# Fitting a nanobody to a PqqD family protein

An exposed patch of hydrophobic and aromatic side chains poses a chemical problem: a binder must cover it closely while providing partners for the polar groups it takes out of water. Such a patch, formed mainly by strands and bordered by helices, was the site on this PqqD family protein from a Bdellovibrionales bacterium.

Target sequence: MWKQHKDVVTQENKEGAFLLHMQTGVYFGLDEVGKIIWSQLKNSCNTKDIYEFIASSYNIPIHQAKSDTLEFIQHLQENELIVEEL

Starting nanobody sequence: EVQLVESGGGLVQPGGSLRLSCTTSTSSFSIYAVGWYRQAPGKQRELVASIFTNGFAAYADSMKGRFTISRDNARNTVFLEMNNLTTEDTAVYYCNAVRFDGFYPLEPYWGQGTQVTVSS

Co-folded model of the target and the binder:
Amino acid sequence: MWKQHKDVVTQENKEGAFLLHMQTGVYFGLDEVGKIIWSQLKNSCNTKDIYEFIASSYNIPIHQAKSDTLEFIQHLQENELIVEEL
Amino acid sequence: EVQLVESGGGLVQPGGSLRLSCTTSTSSFSIYAVGWYRQAPGKQRELVASIFTNGFAAYADSMKGRFTISRDNARNTVFLEMNNLTTEDTAVYYCNAVRFDGFYPLEPYWGQGTQVTVSS
């Protein structure tokens, strides 16, 4: 289960999201799909629910949605933007 | 390209106040988020405050309501008002600007810094 880090501040627009990690001081930009995934992480969410939602929403094969979502989640984790919840 | 100039630093006694300015000549400053950072001797640079393009302001917890960030897009200027200063606020203060249309991580433009010294 993953959740947005409590110290990340978000500004959204039509095309994406603008993130600031208040502890690292680093800004991040997300595109439209990244914003949608990011919004799912406002509450604890497992990766399977995310990529199933993405596959349905964009009408793409589930294995492609899974691969893309896992890669994106890894990037979020590596940049301390999300935390794992038990 | 954006060039940023900080000003308003100086020497102040504990309990005093200062107002820092971050200014650019670019007419597009309103599309940038602007942050204030500081670096004390022997320490890592840390975020102090940021103001987003929509005017939303975020502050590091350690500032405890003593600092206020604001922007004047007509003058291409962002301010940091610092009140009730202590010697632990002594640092070089930097502003940066980040465009709200990139992908991660975003590369900011940095100013040269302005020295703030709090000493009795």
């Amino acid at each position: 289960m993953w959740k947005q880090h409590k110290d990340v501040v978000t500004q959204e627009n039509k095309e994406g999201a603008f993130l600031l990690h208040m502890q690292t001081g680093v800004y991040f930009g997300l595109d439209e799909v990244g914003k949608i995934i990011w919004s799912q992480l406002k509450n604890s969410c497992n990766t399977k629910d995310i990529y199933e939602f993405i596959a349905s929403s964009y009408n793409i094969p589930i294995h492609q949605a899974k691969s893309d979502t896992l890669e994106f989640i890894q990037h979020l984790q590596e940049n301390e933007l999300i935390v794992e919840e038990l | 390209e954006v060039q940023l100039v900080e000003s308003g630093g100086g020497l102040v006694q504990p309990g005093g106040s200062l107002r820092l300015s971050c200014t650019t000549s670019t007419s597009s400053f309103s599309i940038y988020a602007v942050g204030w950072y500081r670096q004390a001797p022997g320490k890592q640079r840390e975020l102090v405050a940021s103001i987003f393009t929509n005017g939303f302001a975020a502050y590091a917890d350690s500032m405890k309501g003593r600092f206020t960030i604001s922007r004047d897009n007509a003058r291409n200027t962002v301010f940091l008002e610092m009140n009730n200063l202590t010697t632990e606020d002594t640092a070089v203060y930097y502003c940066n600007a980040v465009r709200f249309d990139g992908f991660y991580p975003l590369e900011p433009y940095w100013g040269q810094g302005t020295q703030v010294t709090v000493s009795s």

All structures and changes in binding were predicted, and none was measured. Numbering runs sequentially along each chain rather than by an antibody scheme. Every edit was made in the binder, and each mutant was compared with the baseline, the best design up to that point.

## 1. Position 100

The edit was F to N at position 100, in CDR3, where the ring rested on target N13, A17 and F18. It seemed to leave predicted affinity intact, and the baseline was kept. Asparagine only grazed target F18, while binder Y32 picked up contact with that residue. The phenylalanine was apparently dispensable.

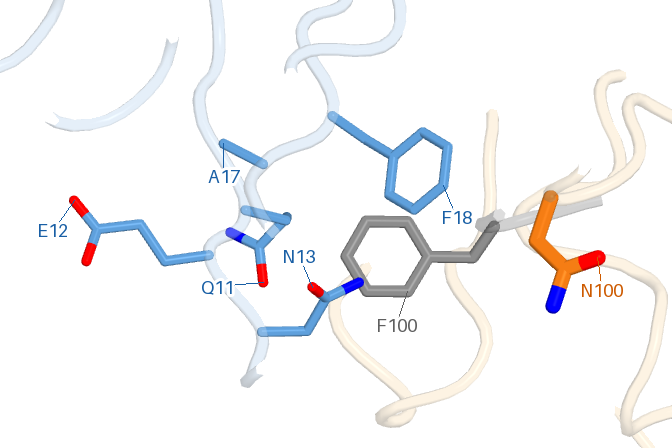
F to N at position 100 near target N13, A17 and F18, with the old side chain gray, the new one orange and target residues blue. These views use one predicted model apiece and draw its polar contacts as dashes; the text follows the consensus of the predictions, so the two can differ.

## 2. Positions 52 and 56

This CDR2 mutant combined F to Y at position 52 with F to M at position 56. Both rings touched target V9, and F52 also met target Q11 and L20. Engineered into the baseline, the pair greatly loosened predicted binding and was discarded. No reliable pose emerged. A hydroxyl at 52 may have been hard to bury, but the edits could not be separated.

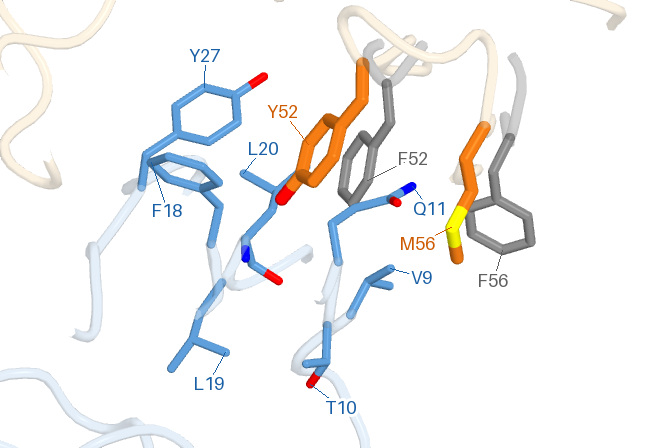
F to Y at position 52 and F to M at position 56, near target V9, Q11 and L20.

## 3. Positions 98 and 106

The CDR3 edits were V to K at position 98 and L to I at position 106. Both old residues lay against target F18 and Y27. L106 also reached target F28 and G29 and formed a backbone hydrogen bond with Y27. The computed outcome was strongly negative, and the baseline stood. The complex could not be modelled with confidence; a charge against aromatic rings, altered branching at 106, or both could have been responsible.

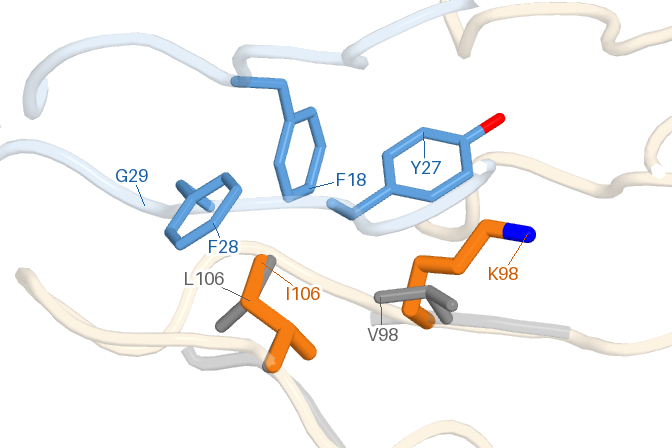
V to K at position 98 and L to I at position 106, near target F18, Y27, F28 and G29.

## 4. Position 56

The edit F to Y at position 56 altered a ring lying on target V9. Binding held steady in the model, so the baseline remained. Tyrosine kept the contact, suggesting room for a hydroxyl here.

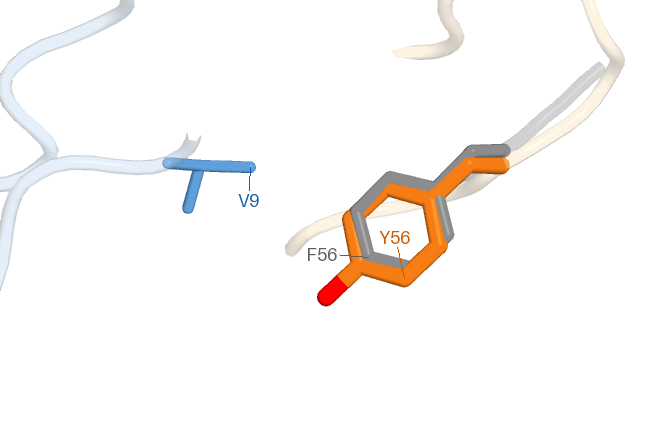
F to Y at position 56, beside target V9.

## 5. Position 103

In CDR3, F to Y at position 103 changed a residue touching target L30 and D31. Predicted engagement persisted essentially unchanged, and the edit was not retained. Tyrosine met D31 but no longer L30, implying that the lost contact contributed little.

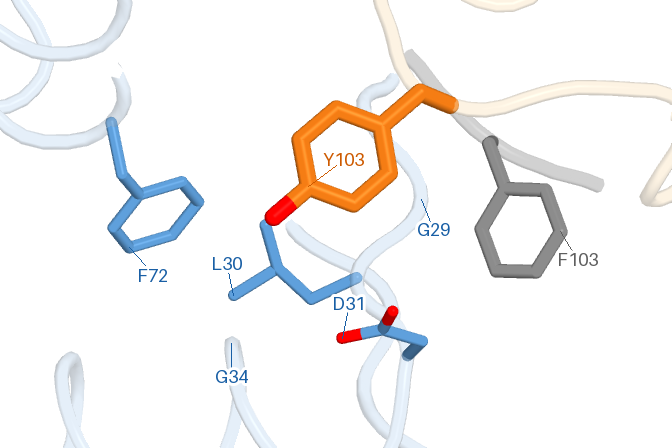
F to Y at position 103, near target L30 and D31.

## 6. Positions 52 and 100

This mutant paired F to Y at position 52, which contacted target V9, Q11 and L20, with F to E at position 100, which contacted target N13, A17 and F18. The pair seemed to diminish predicted affinity sharply and was dropped. No dependable pose was found. Tyrosine at 52, shared with mutant 2, became the natural suspect, although glutamate might also have been repelled by target E15.

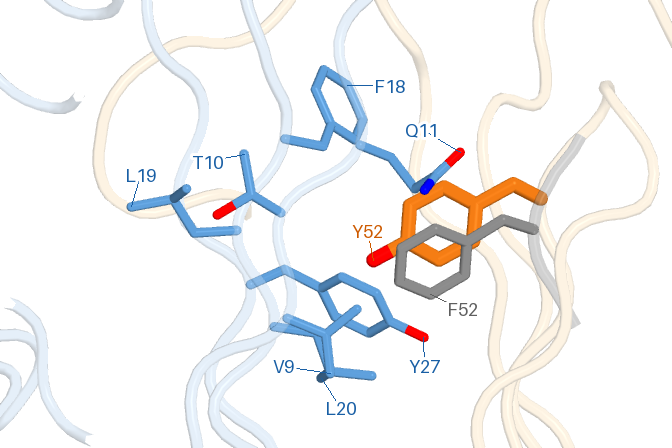
F to Y at position 52, near target V9, Q11, L20 and Y27.

## 7. Position 53

The edit T to P at position 53, in CDR2, removed a residue hydrogen-bonded to target Q11. It tightened predicted binding and gave a new baseline. Proline made no stable contact, but binder N54 now bonded to Q11 and binder F56 leaned against it. Binder F100 gained a backbone hydrogen bond to target N13, while binder L106 lost its own to target Y27. Proline restricts the backbone, so it may have favored a useful loop shape.

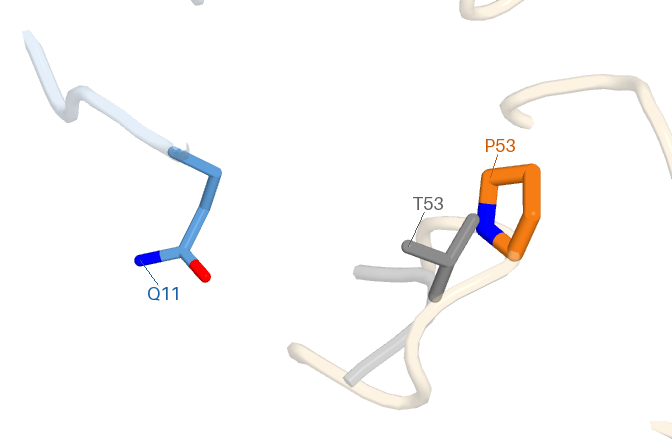
T to P at position 53, beside target Q11.

## 8. Positions 103 and 105

The edits were F to G at position 103, which touched target L30 and D31, and P to E at position 105, which had no stable contact in this baseline. The computed outcome was positive, and both were carried forward. Glycine only brushed target G29, and glutamate found no steady partner. Binder F100 shifted from target N13 to G29, and binder P53 met target F18. Greater backbone freedom may have let CDR3 settle, though neither edit could be credited alone.

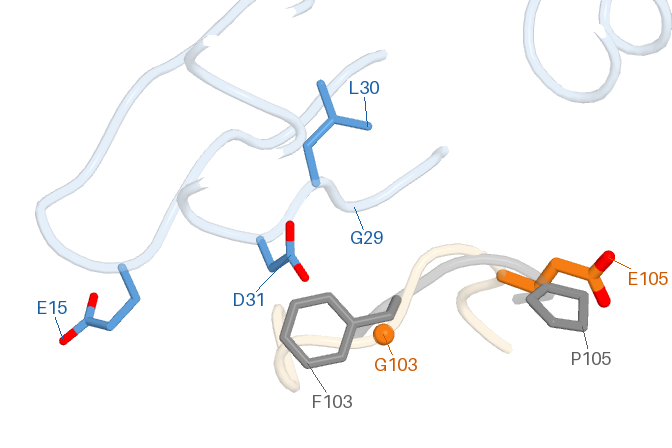
F to G at position 103 and P to E at position 105, near target G29, L30 and D31.

## 9. Position 106

The edit L to F at position 106 enlarged a side chain nestled against target F18, Y27, F28 and G29. Modelled binding dropped steeply, and leucine was kept. Phenylalanine touched the same residues, but binder Y104 lost its contacts with target F28 and H75. The bulkier ring probably displaced the neighboring part of the loop.

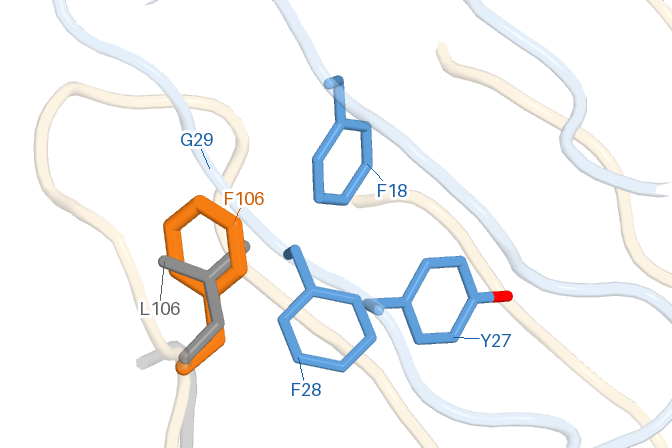
L to F at position 106, among target F18, Y27, F28 and G29.

## 10. Position 104

The edit was Y to F at position 104. Tyrosine sat among target F28, L30, H75, L76 and L81, forming hydrogen bonds with target N79 and the backbones of H75 and G29. Predicted engagement intensified, and this mutant became the baseline. Phenylalanine gave up the bonds to H75 and N79 but kept the rest and added target F72. Binder L106 also regained its backbone bond with target Y27. In this largely nonpolar pocket, the hydroxyl's bonds may not have repaid the cost of removing it from water.

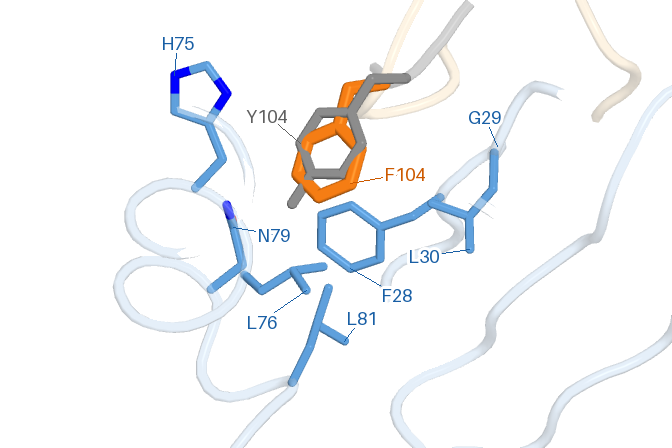
Y to F at position 104, among target F28, L30, H75, L76, N79 and L81.

## 11. Position 100

The edit F to S at position 100 removed a ring now touching target N13, E15, A17 and G29. It seemed to leave predicted affinity intact, and the baseline stayed. Serine merely skimmed target F18. As in mutant 1, a residue with many neighbors apparently contributed little.

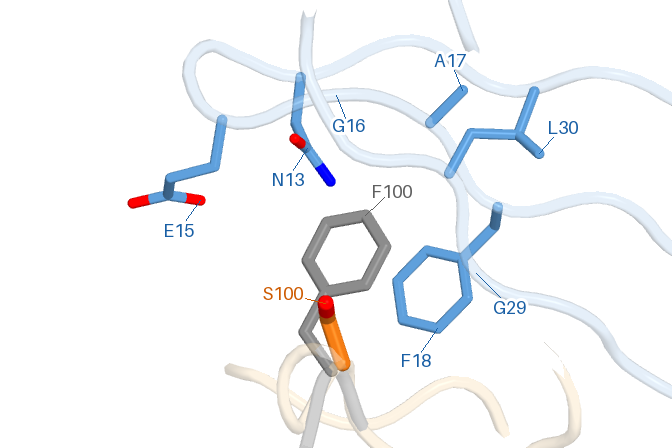
F to S at position 100, near target N13, E15, A17, F18 and G29.

## 12. Position 33

In CDR1, A to E at position 33 replaced a methyl group set against target F18 and Y27. The edit greatly loosened predicted binding and was rejected. Glutamate kept only Y27, while binder F52 lost target L20 and Y27, and binder P53 lost F18. A larger, charged side chain probably could not be buried here without pushing CDR2 away.

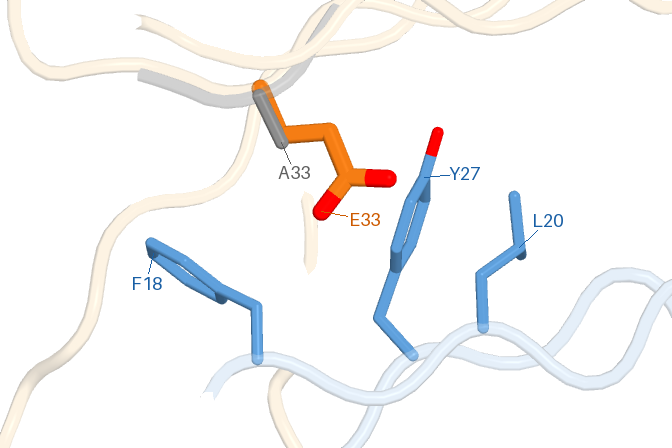
A to E at position 33, near target F18, L20 and Y27.

## 13. Position 34

The CDR1 edit V to G at position 34 removed a side chain with only marginal contact to target Y27. The computed outcome was flat, and valine stayed. Glycine was equally peripheral, although a valine here usually supports the nanobody's core and may matter for folding.

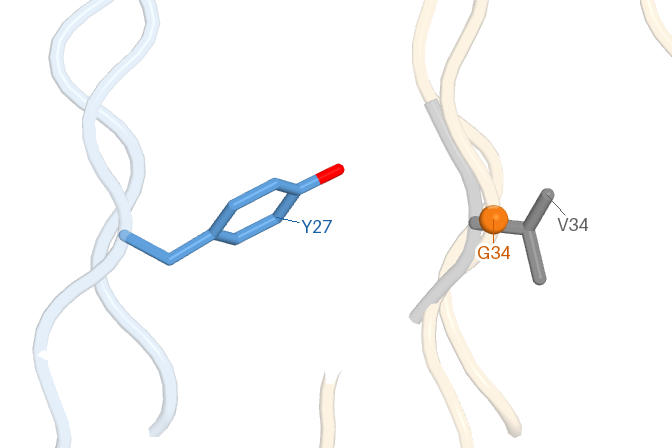
V to G at position 34, near target Y27.

## 14. Positions 96 and 105

This CDR3 mutant combined N to Y at position 96, which grazed target Y27, with E to N at position 105, which by now lay on target V26 and F28. Modelled binding fell heavily, and neither edit was kept. Tyrosine pressed against Y27, asparagine scarcely reached F28, and binder L106 lost its backbone bond with Y27. Crowding at 96 or poorer packing at 105 could have disturbed that pairing.

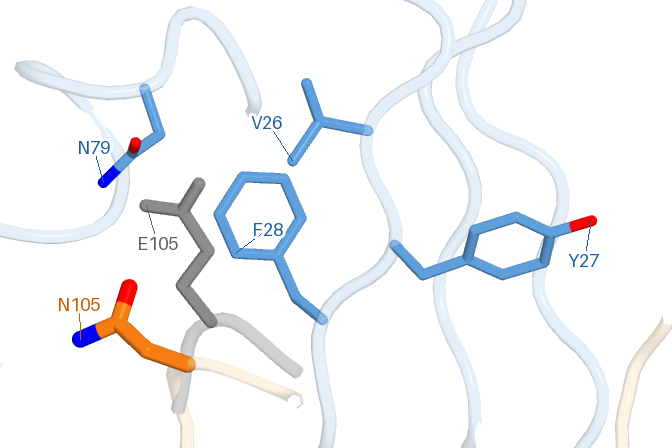
E to N at position 105, near target V26, Y27 and F28.

## 15. Position 99

The CDR3 edit R to V at position 99 changed a residue that hardly touched target F18. Predicted engagement remained about the same, as did the baseline. Valine was similarly remote, though binder V98 gained contact with F18. The positive charge appeared unnecessary.

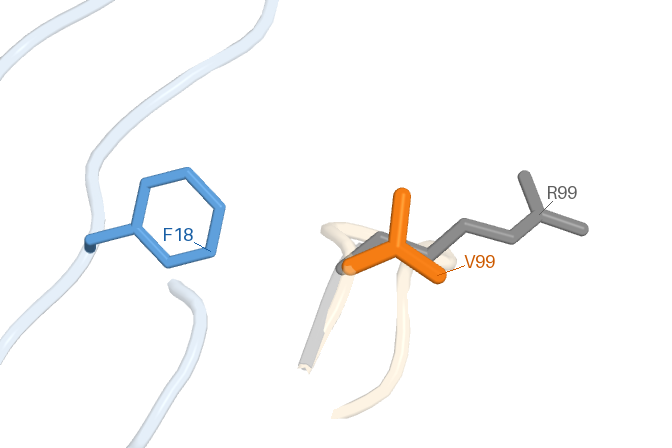
R to V at position 99, near target F18.

## 16. Positions 98 and 105

The edits were V to Y at position 98, against target Y27, and E to I at position 105, against target V26 and F28. Together they seemed to diminish predicted affinity and were not adopted. Tyrosine still met Y27, while isoleucine kept F28 but lost V26. These small contact changes did not show which edit was responsible.

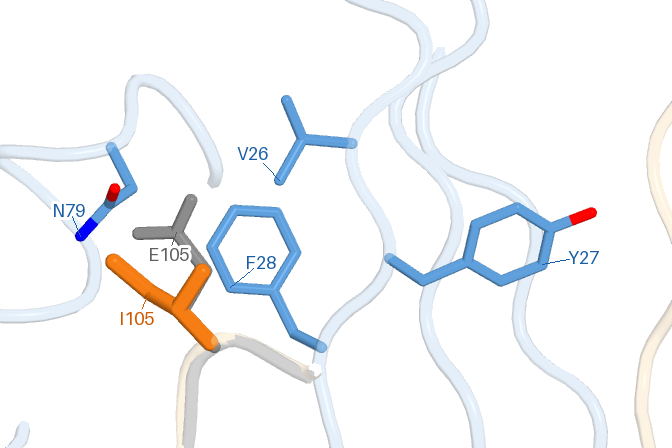
E to I at position 105, near target V26 and F28.

## What this target wants from a binder

The best design was mutant 10, predicted to bind far better than the start, with a confidently modelled interface. It carried T to P at position 53, F to G at position 103, Y to F at position 104 and P to E at position 105.

Final sequence: EVQLVESGGGLVQPGGSLRLSCTTSTSSFSIYAVGWYRQAPGKQRELVASIFPNGFAAYADSMKGRFTISRDNARNTVFLEMNNLTTEDTAVYYCNAVRFDGGFELEPYWGQGTQVTVSS

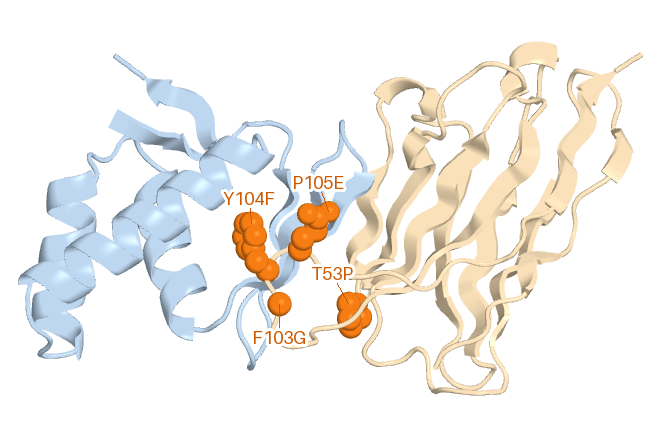
The final complex, with the target pale blue, the binder pale orange and side chains that differ from the start as orange spheres.

The predictions favored a plain aromatic ring at binder position 104, filling the pocket of target F28, L30, F72, H75, L76 and L81. They favored leucine at 106 and small alanine at 33 against target F18 and Y27, with the backbones of 104 and 106 paired to target G29 and Y27. In CDR2 they favored proline at 53, with binder F52 covering target V9, L20 and Y27 and binder N54 bonding to target Q11. Glycine at 103 and glutamate at 105 were favored as a pair. Binder Y37, L47, S50 and A58 completed the interface but were never varied.

Positions 34, 56, 99 and 100 each tolerated a substitution. The predictions argued against an aromatic ring at 106, a bulky charge at 33 and a hydroxyl on the ring at 104. Tyrosine at 52 or 96, larger residues at 98 and replacements for E105 also warranted caution, though each was disfavored only alongside another edit.